Designing a minibinder against FabZ

The site on FabZ (3-hydroxyacyl-[acyl-carrier-protein] dehydratase) poses a chemical problem: aromatic and aliphatic side chains lie among charged and polar groups. A binder must cover the oily surface without burying the polar groups unpartnered. All structures and outcomes here are computed, and none comes from an assay.

Target sequence: MINIPDFLSHSFPFLLVEKVISYKKNKYLYASKKIVNNDFFLNIHYPERPIFPGSIILEIIAQSSGLLEFVSNGKLKKNEIYYLYKVNTLNFRSPIIVNNILVIKVFVNRSRNNITKFKGYITVEQKIVCNFYISCVRKFIN

Starting binder, 82 residues in three helices: DNILEASFIFASLYVNFIFEALQILEEYPGDKKKLKKELKKALKEFKKRLKKVLKLFGGKAKSIYKIYEEAGDKVVDYLINN

Predicted structure:
């Protein structure tokens, strides 16, 4: 039997949030990602880079926030996108390198209508390496 | 900037596609023909959504678009063959 939490608790090589540790609808999602040399997204984006670039961290945040949104409020409707409306905070406190295990924690700070505000942080060995506060919106495009 | 906005949208479309693919796997356990058909259908829809977003952001977003297009193909190949 495969359901979303069970499947996501295994390594899935094509997600930046490889493993969902736990979640609660409309509250939080905890995920993890081990940084390896043969990572699909790292190899395509930045081959031979020892430091994990900040743009990939934003994609991790997008995947984590999107997962929490979709498990909470369902998948995207036809012609609907999930759009980054605002970045209130995005702090990179420490570099991320190969063999780091990231723990990503995303929280719904506020959700009203089609707008959700997420806050969260990423840790390596229980030290915060990144914290964020963003606003995202479901938007129809023609 | 516009590149970061496009990257976020592409990533969220990808996660939505993964979410849909997982639901397909749960709905049709053991039916390989149905799984293959539904996964390829979902992949086709995902690619349409990617192209629509690419048109909104233009050529600046093309490299990120190609990454997610390839990722989608590899997900379906992985799920069909495993």
């Amino acid at each position: 039997m495969i359901n979303i939490p069970d499947f996501l608790s295994h390594s899935f090589p094509f997600l930046l949030v490889e493993k969902v540790i736990s979640y609660k609808k409309n509250k939080y999602l905890y995920a993890s990602k081990k940084i390896v040399n043969n990572d699909f997204f790292l190899n395509i984006h930045y081959p031979e880079r020892p430091i994990f670039p900040g743009s990939i961290i934003l994609e991790i945040i997008a995947q984590s926030s999107g997962l929490l949104e979709f498990v909470s409020n369902g998948k995207l409707k036809k012609n609907e996108i999930y759009y980054l409306y605002k970045v209130n905070t995005l702090n990179f406190r420490s570099p991320i390198i190969v063999n780091n295990i990231l723990v990503i924690k995303v929280f719904v700070n506020r959700s009203r209508n089609n707008i959700t505000k997420f806050k969260g942080y990423i840790t390596v060995e229980q030290k915060i390496v990144c914290n964020f506060y963003i606003s995202c919106v479901r938007k129809f495009i023609n | 900037d516009n590149i970061l906005e496009a990257s976020f949208i592409f990533a969220s479309l990808y996660v939505n596609f993964i979410f849909e693919a997982l639901q397909i796997l749960e709905e049709y356990p053991g039916d390989k023909k149905k799984l293959k058909k539904e996964l390829k259908k979902a992949l086709k829809e995902f690619k349409k959504r990617l192209k629509k977003v690419l048109k909104l952001f233009g050529g600046k977003a093309k490299s990120i678009y190609k990454i997610y297009e390839e990722a989608g193909d590899k997900v379906v190949d992985y799920l069909i063959n495993n």

Each candidate carries binder mutations and is compared with the parent, the best design so far.

1. Could Y68W cost the binder some of its grip? Result: Yes, the predicted grip loosens. Tyr68 in helix 3 touches target Phe41 and hydrogen-bonds to target Glu59. Tryptophan keeps only the Phe41 contact, and binder Phe8 loses several partners. Both the missing hydroxyl and the extra bulk may matter.

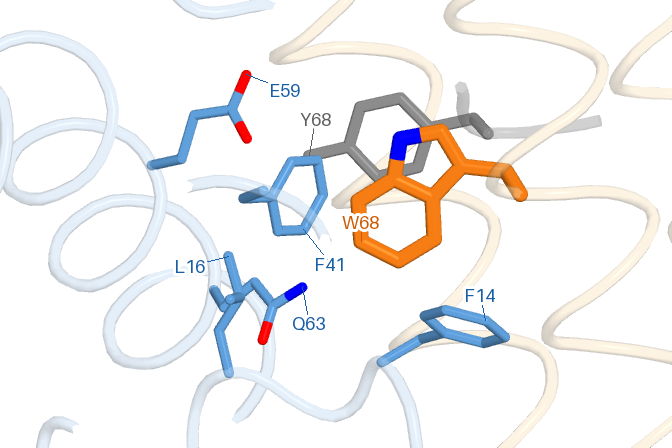
Y68W near target Phe41 and Glu59, with the old side chain gray, the new one orange and target residues blue. Here and below, any dashes link polar atoms that lie close in one sampled model; the text counts only contacts that most of the models share.

2. Can L4M+S12V be regarded as beneficial? Result: Yes, it is predicted to help, and becomes the parent. In helix 1, Met4 keeps target Leu58 and adds Leu84. Val12 gives up serine's hydrogen bond to the target Tyr82 backbone but nestles against Ala62, Gly66, Phe70 and Tyr82. Both plausibly cover more nonpolar surface, though their shares cannot be separated.

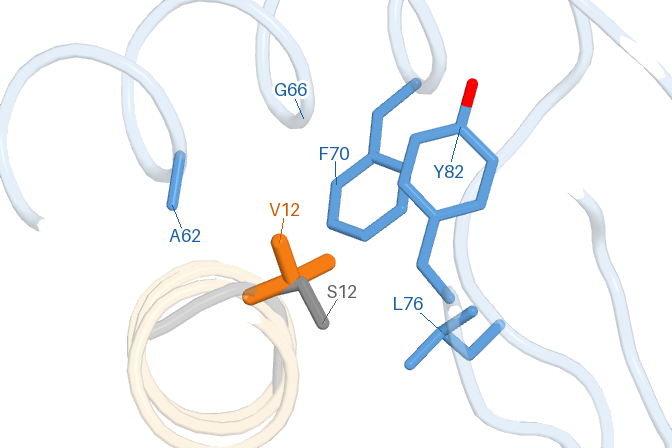
S12V among target Ala62, Gly66, Phe70 and Tyr82.

3. Is R49A+K52R+Y78K expected to increase affinity? Result: No; little change is expected. In helix 2, Ala49 drops arginine's hydrogen bond to the target Lys77 backbone, while Arg52 keeps target Asn79 and Ile141 but loses Asn142. In helix 3, Lys78 retains target Phe14 and adds Phe40. The lost bonds may be worth little, or may be offset.

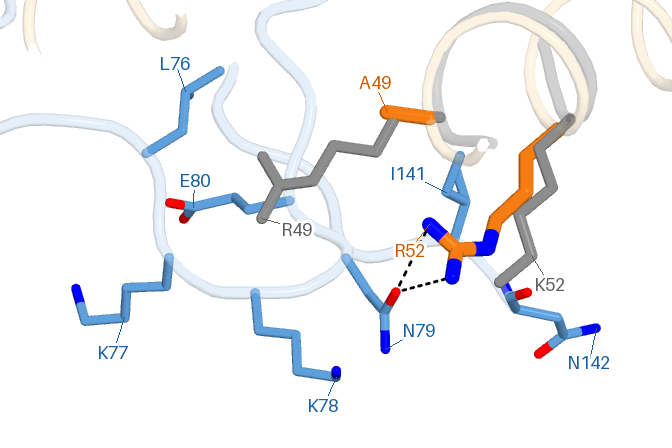
R49A and K52R near target Lys77, Asn79 and Ile141.

4. Assuming M4E+I64L were built, would it beat the parent at binding? Result: Probably not; they are predicted to be even. Glu4 holds target Leu58 but loses Leu84, and position 64 in helix 3 only grazes the target either way. Methionine's extra reach appears dispensable.

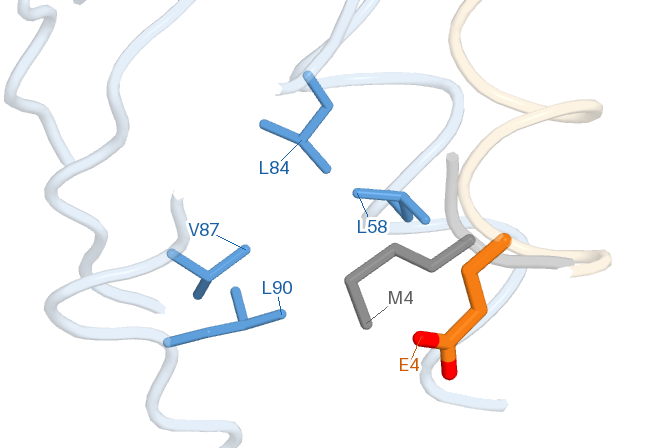
M4E beside target Leu58 and Leu84.

5. What should E5Y+K52R do to target engagement? Result: Probably nothing, by prediction. Tyr5 trades glutamate's hydrogen bond to target Tyr83 for contact with Leu84. Arg52 still bonds to target Asn79, while its backbone partner moves from Asn142 to Ile141. These look like even exchanges.

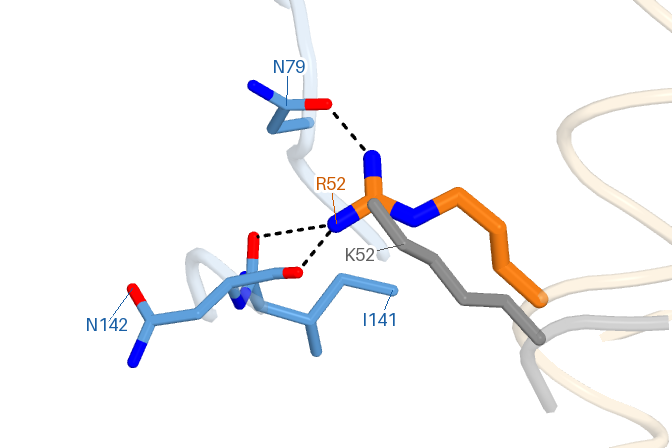
K52R beside target Asn79, Ile141 and Asn142.

6. Does R49M leave binding unchanged? Result: No, predicted binding goes up, and this becomes the parent. Arg49 hydrogen-bonds to the target Lys77 backbone, whereas Met49 lies against target Asn79 and Ile141. Binder Ile18 also gains target Phe14. Since alanine brought no gain in candidate 3, the benefit likely comes from added nonpolar contact more than from removing the charge.

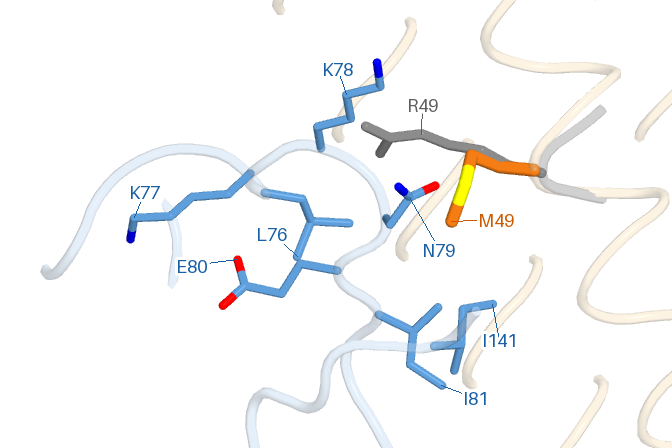
R49M near target Lys77, Asn79 and Ile141.

7. Could F8Q+Y14E weaken the binder's hold? Result: Yes, the predicted hold loosens greatly. In the parent, Phe8 fills a pocket of target Ala62, Tyr82, Leu84, Ile134 and Cys136, and Tyr14 meets target Phe14, Leu15 and Phe41. The candidate cannot be placed reliably, so its contacts are unknown. A polar side chain in an oily pocket is a plausible cause, but this pair cannot assign the blame.

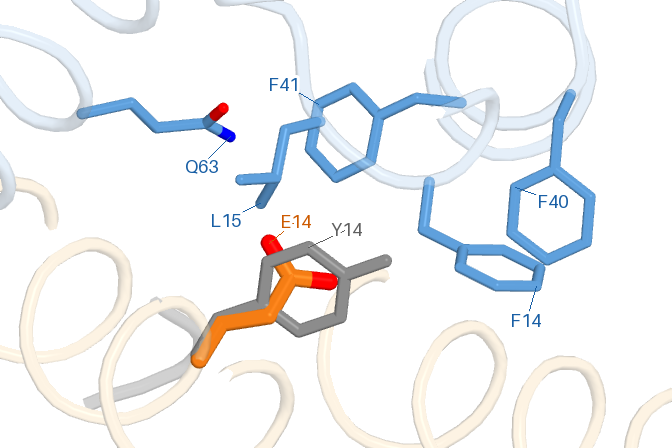
Y14E laid onto the parent's pose, near target Phe14, Leu15 and Phe41.

8. Can F19L+E20D+I67R be considered beneficial for engagement? Result: Yes, a benefit is predicted, making this the parent. Leu19 keeps target Leu67 and Phe70, exchanging Ile4 and Phe7 for Ile2 and Lys75. Asp20 forms a salt bridge with target Lys75, which Glu20 merely touches. Arg67 leaves isoleucine's partners, target Ile44 and His45, to pair with Glu59. Matched charges may explain the gain, but no mutation is isolated.

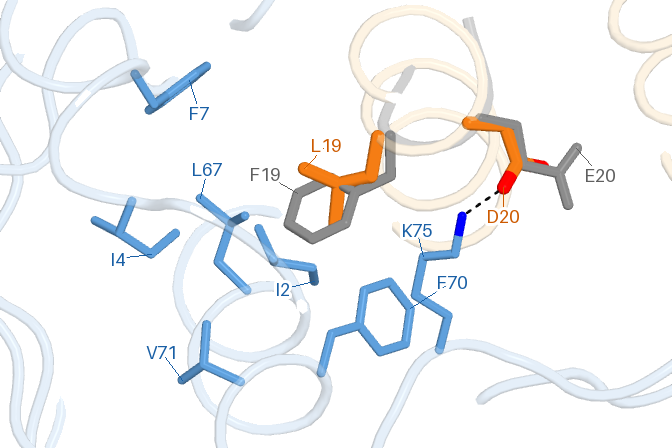
F19L and E20D near target Ile2, Leu67, Phe70 and Lys75.

9. Is F8L+N16Q expected to raise affinity? Result: No; a large decrease is expected. Leu8 keeps target Ala62 and Leu84 but loses Tyr82, Ile134 and Cys136, touching Leu58 and Glu59 instead. Gln16 preserves asparagine's contacts with target Phe70 and Leu76 and adds Lys75. The pose shifts. An underfilled pocket is the likelier cause, although the longer Gln16 could contribute.

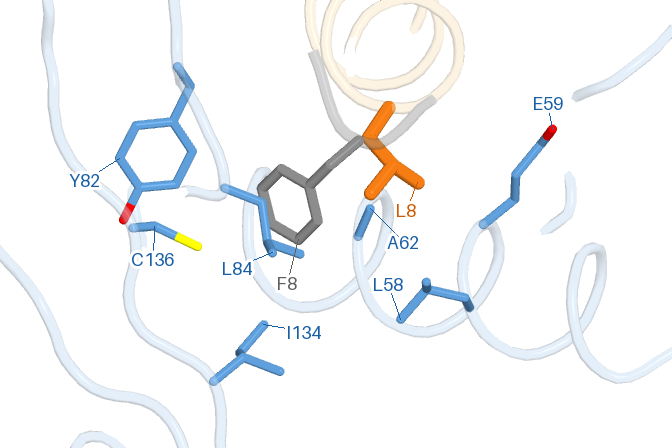
F8L near target Ala62, Tyr82, Leu84, Ile134 and Cys136.

10. If V15N+N16W were built, would it outdo the parent? Result: Probably not; it is predicted to fall far short, with no trustworthy pose. In the parent, Val15 rests on target Gln63, Leu67 and Phe70, and Asn16 hydrogen-bonds to the target Leu76 backbone. Burying an amide at 15 or forcing a large ring in at 16 could each be disruptive.

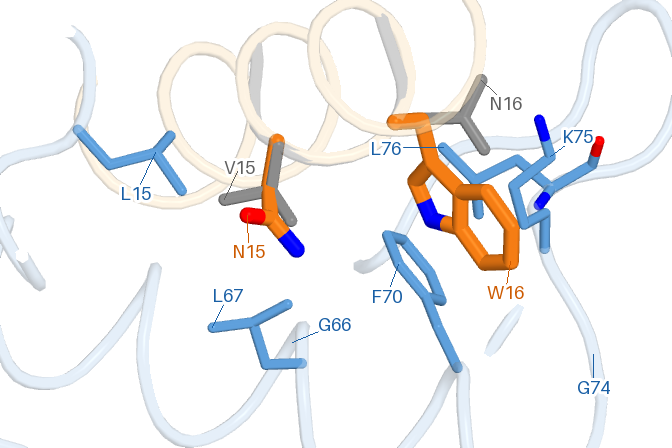
V15N and N16W laid onto the parent's pose, near target Leu67, Phe70 and Leu76.

11. What consequence does L79M have for engagement? Result: Probably no change is the prediction. Leucine and methionine at this helix 3 position both touch target Phe14, so one nonpolar side chain seems to stand in for the other.

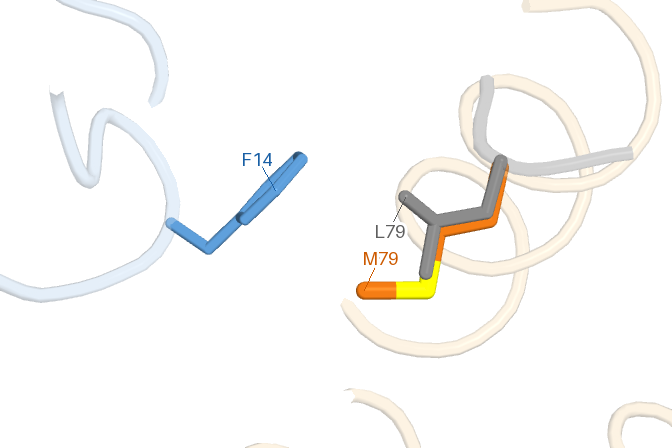
L79M beside target Phe14.

12. Does Y14E+K74E leave binding as it is? Result: Yes, predicted binding is about unchanged. Glu14 loses target Phe14 and Phe41, keeps Leu15 and hydrogen-bonds to Gln63. Position 74 moves from target Phe40 to Phe14. The new bond may compensate for the lost ring. Tolerance of Y14E here points to F8Q as the main problem in candidate 7, though the backgrounds differ.

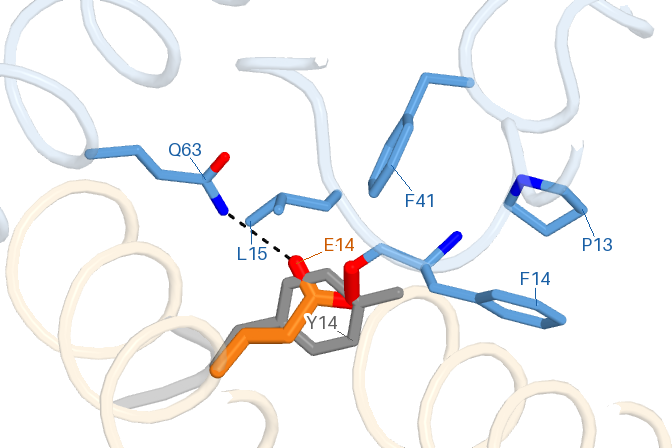
Y14E near target Phe14, Leu15 and Gln63.

13. Could E5Q cost the binder some grip? Result: No, the modelled grip stays as before. Gln5 still touches target Tyr83, but its hydrogen bond moves from that residue to the Leu84 backbone. A negative charge seems unnecessary here.

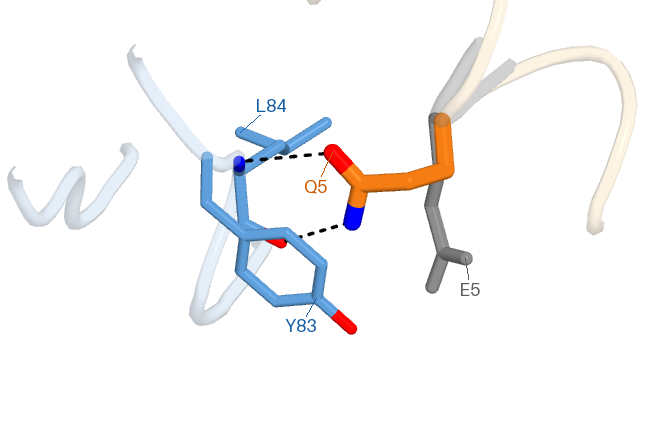
E5Q beside target Tyr83 and Leu84.

14. Can I9A+Y14S be regarded as helpful? Result: No, it is predicted to be inconsequential. Ala9 loses most of isoleucine's contact with target Ile81 and Tyr83, but binder Val53 and Phe57 reach those residues instead. Ser14 still touches target Phe14 and, like Glu14, bonds to Gln63. Substitute contacts may offset both truncations.

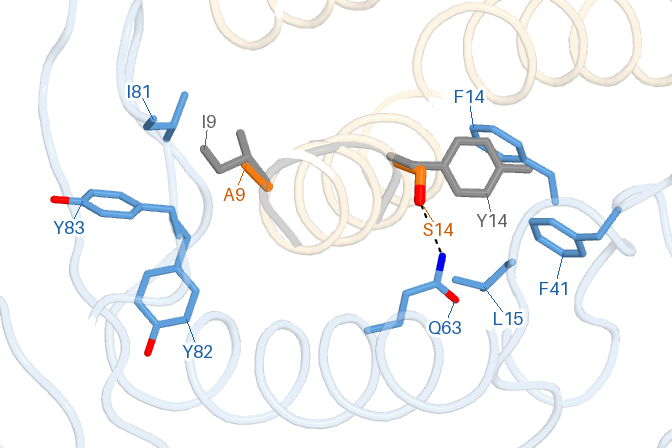
I9A and Y14S with target Ile81, Tyr83, Phe14 and Gln63.

15. Is I9A+I18V expected to increase affinity? Result: No; it is expected to stay level. Ala9 touches only target Tyr83, and binder Val53 and Phe57 again fill in. Val18 keeps both of isoleucine's partners, target Phe14 and Leu15, so the missing carbon apparently matters little.

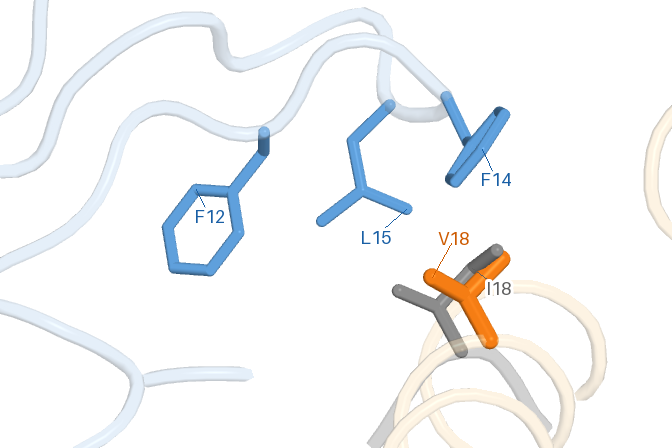
I18V beside target Phe12, Phe14 and Leu15.

16. Would L22I+A71N, once built, beat the parent at binding? Result: Probably not; the prediction is a tie. Ile22 keeps target Phe7 but loses Phe12. Where Ala71 only brushes the target, Asn71 hydrogen-bonds to its Phe41 backbone. The gain and loss may cancel, or both may be minor.

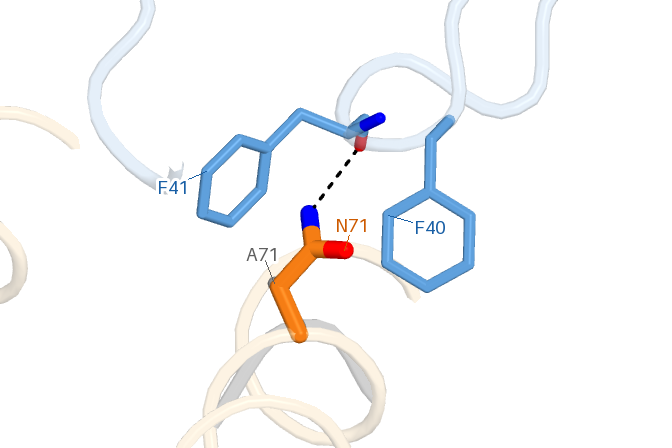
A71N beside target Phe40 and Phe41.

17. How should K74R affect engagement? Result: Probably no change is predicted. Lysine and arginine both lean on target Phe40, presumably through their hydrocarbon stems, and arginine finds no additional partner.

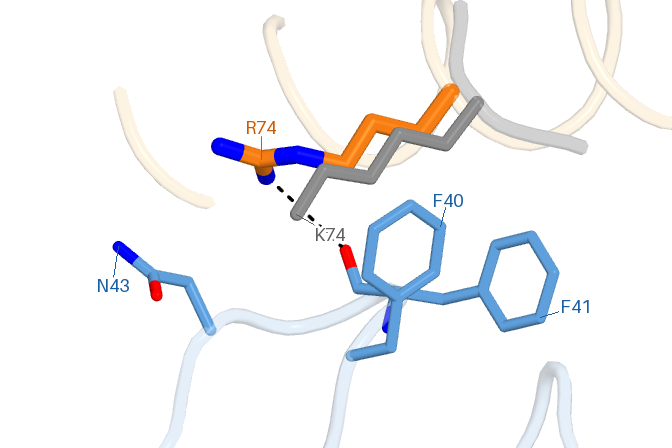
K74R near target Phe40, Phe41 and Asn43.

18. Does V12L+Y68L leave binding unchanged? Result: No, predicted binding goes down. Leu12 keeps only target Tyr82, losing Ala62, Gly66 and Phe70. Leu68 gives up target Phe41 and the Glu59 hydrogen bond, touching Phe14 instead, and the pose shifts. Leucine may be too large at 12, and the lost bond echoes candidate 1; either could be responsible.

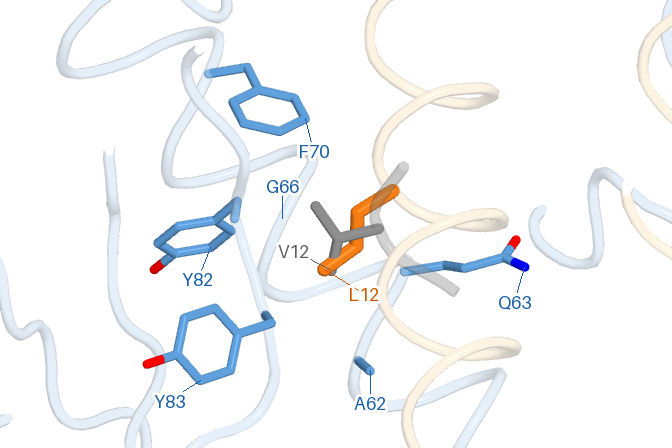
V12L near target Ala62, Gly66, Phe70 and Tyr82.

19. Could L22M loosen the binder's grip? Result: No, the computed grip is about the same. Met22 touches target Phe7 and Phe12 just as leucine does, suggesting that this patch accepts several aliphatic shapes.

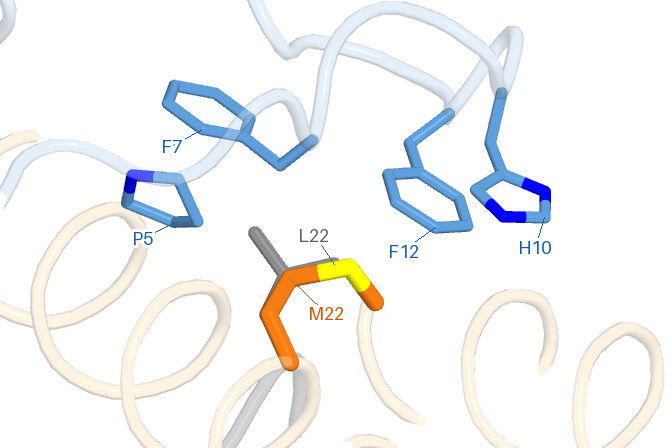
L22M beside target Phe7 and Phe12.

The best design is candidate 8, which carries L4M+S12V+F19L+E20D+R49M+I67R. It has a confidently modelled interface and is predicted to bind far better than the starting design.

Final binder: DNIMEASFIFAVLYVNFILDALQILEEYPGDKKKLKKELKKALKEFKKMLKKVLKLFGGKAKSIYKRYEEAGDKVVDYLINN

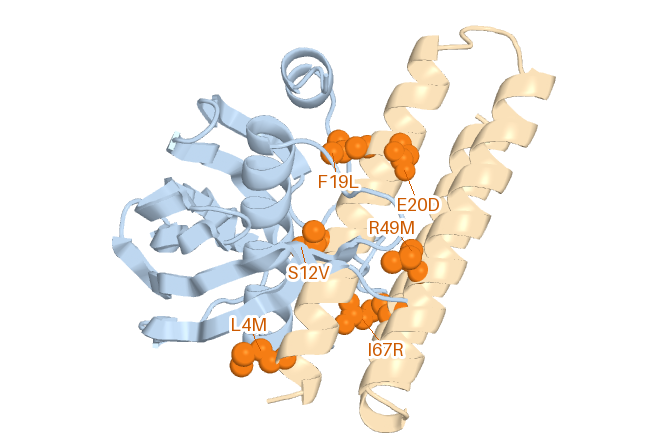
The final complex, with the target pale blue, the binder pale orange and side chains that differ from the start as orange spheres.

What does this target want from a binder? The predictions favor a closely fitted helix 1: phenylalanine at 8 in the pocket around target Tyr82 and Ile134, small nonpolar valines at 12 and 15 beside target Phe70, and asparagine at 16 bonding to the target Leu76 backbone. These preferences are inferred from paired mutations. Single mutations support methionine over arginine at 49, against target Ile141, and tyrosine over tryptophan at 68, where it bonds to target Glu59. Asp20 and Arg67, opposite target Lys75 and Glu59, are favored as a set with Leu19.

Binder positions 4, 5, 9, 14, 18, 22, 52, 64, 71, 74, 78 and 79 tolerate the substitutions tried, without predicted gain over their parents. The changes to avoid, on these predictions, are a smaller or polar residue at 8, more bulk at 12 or 16, polarity at 15, and loss of the tyrosine at 68.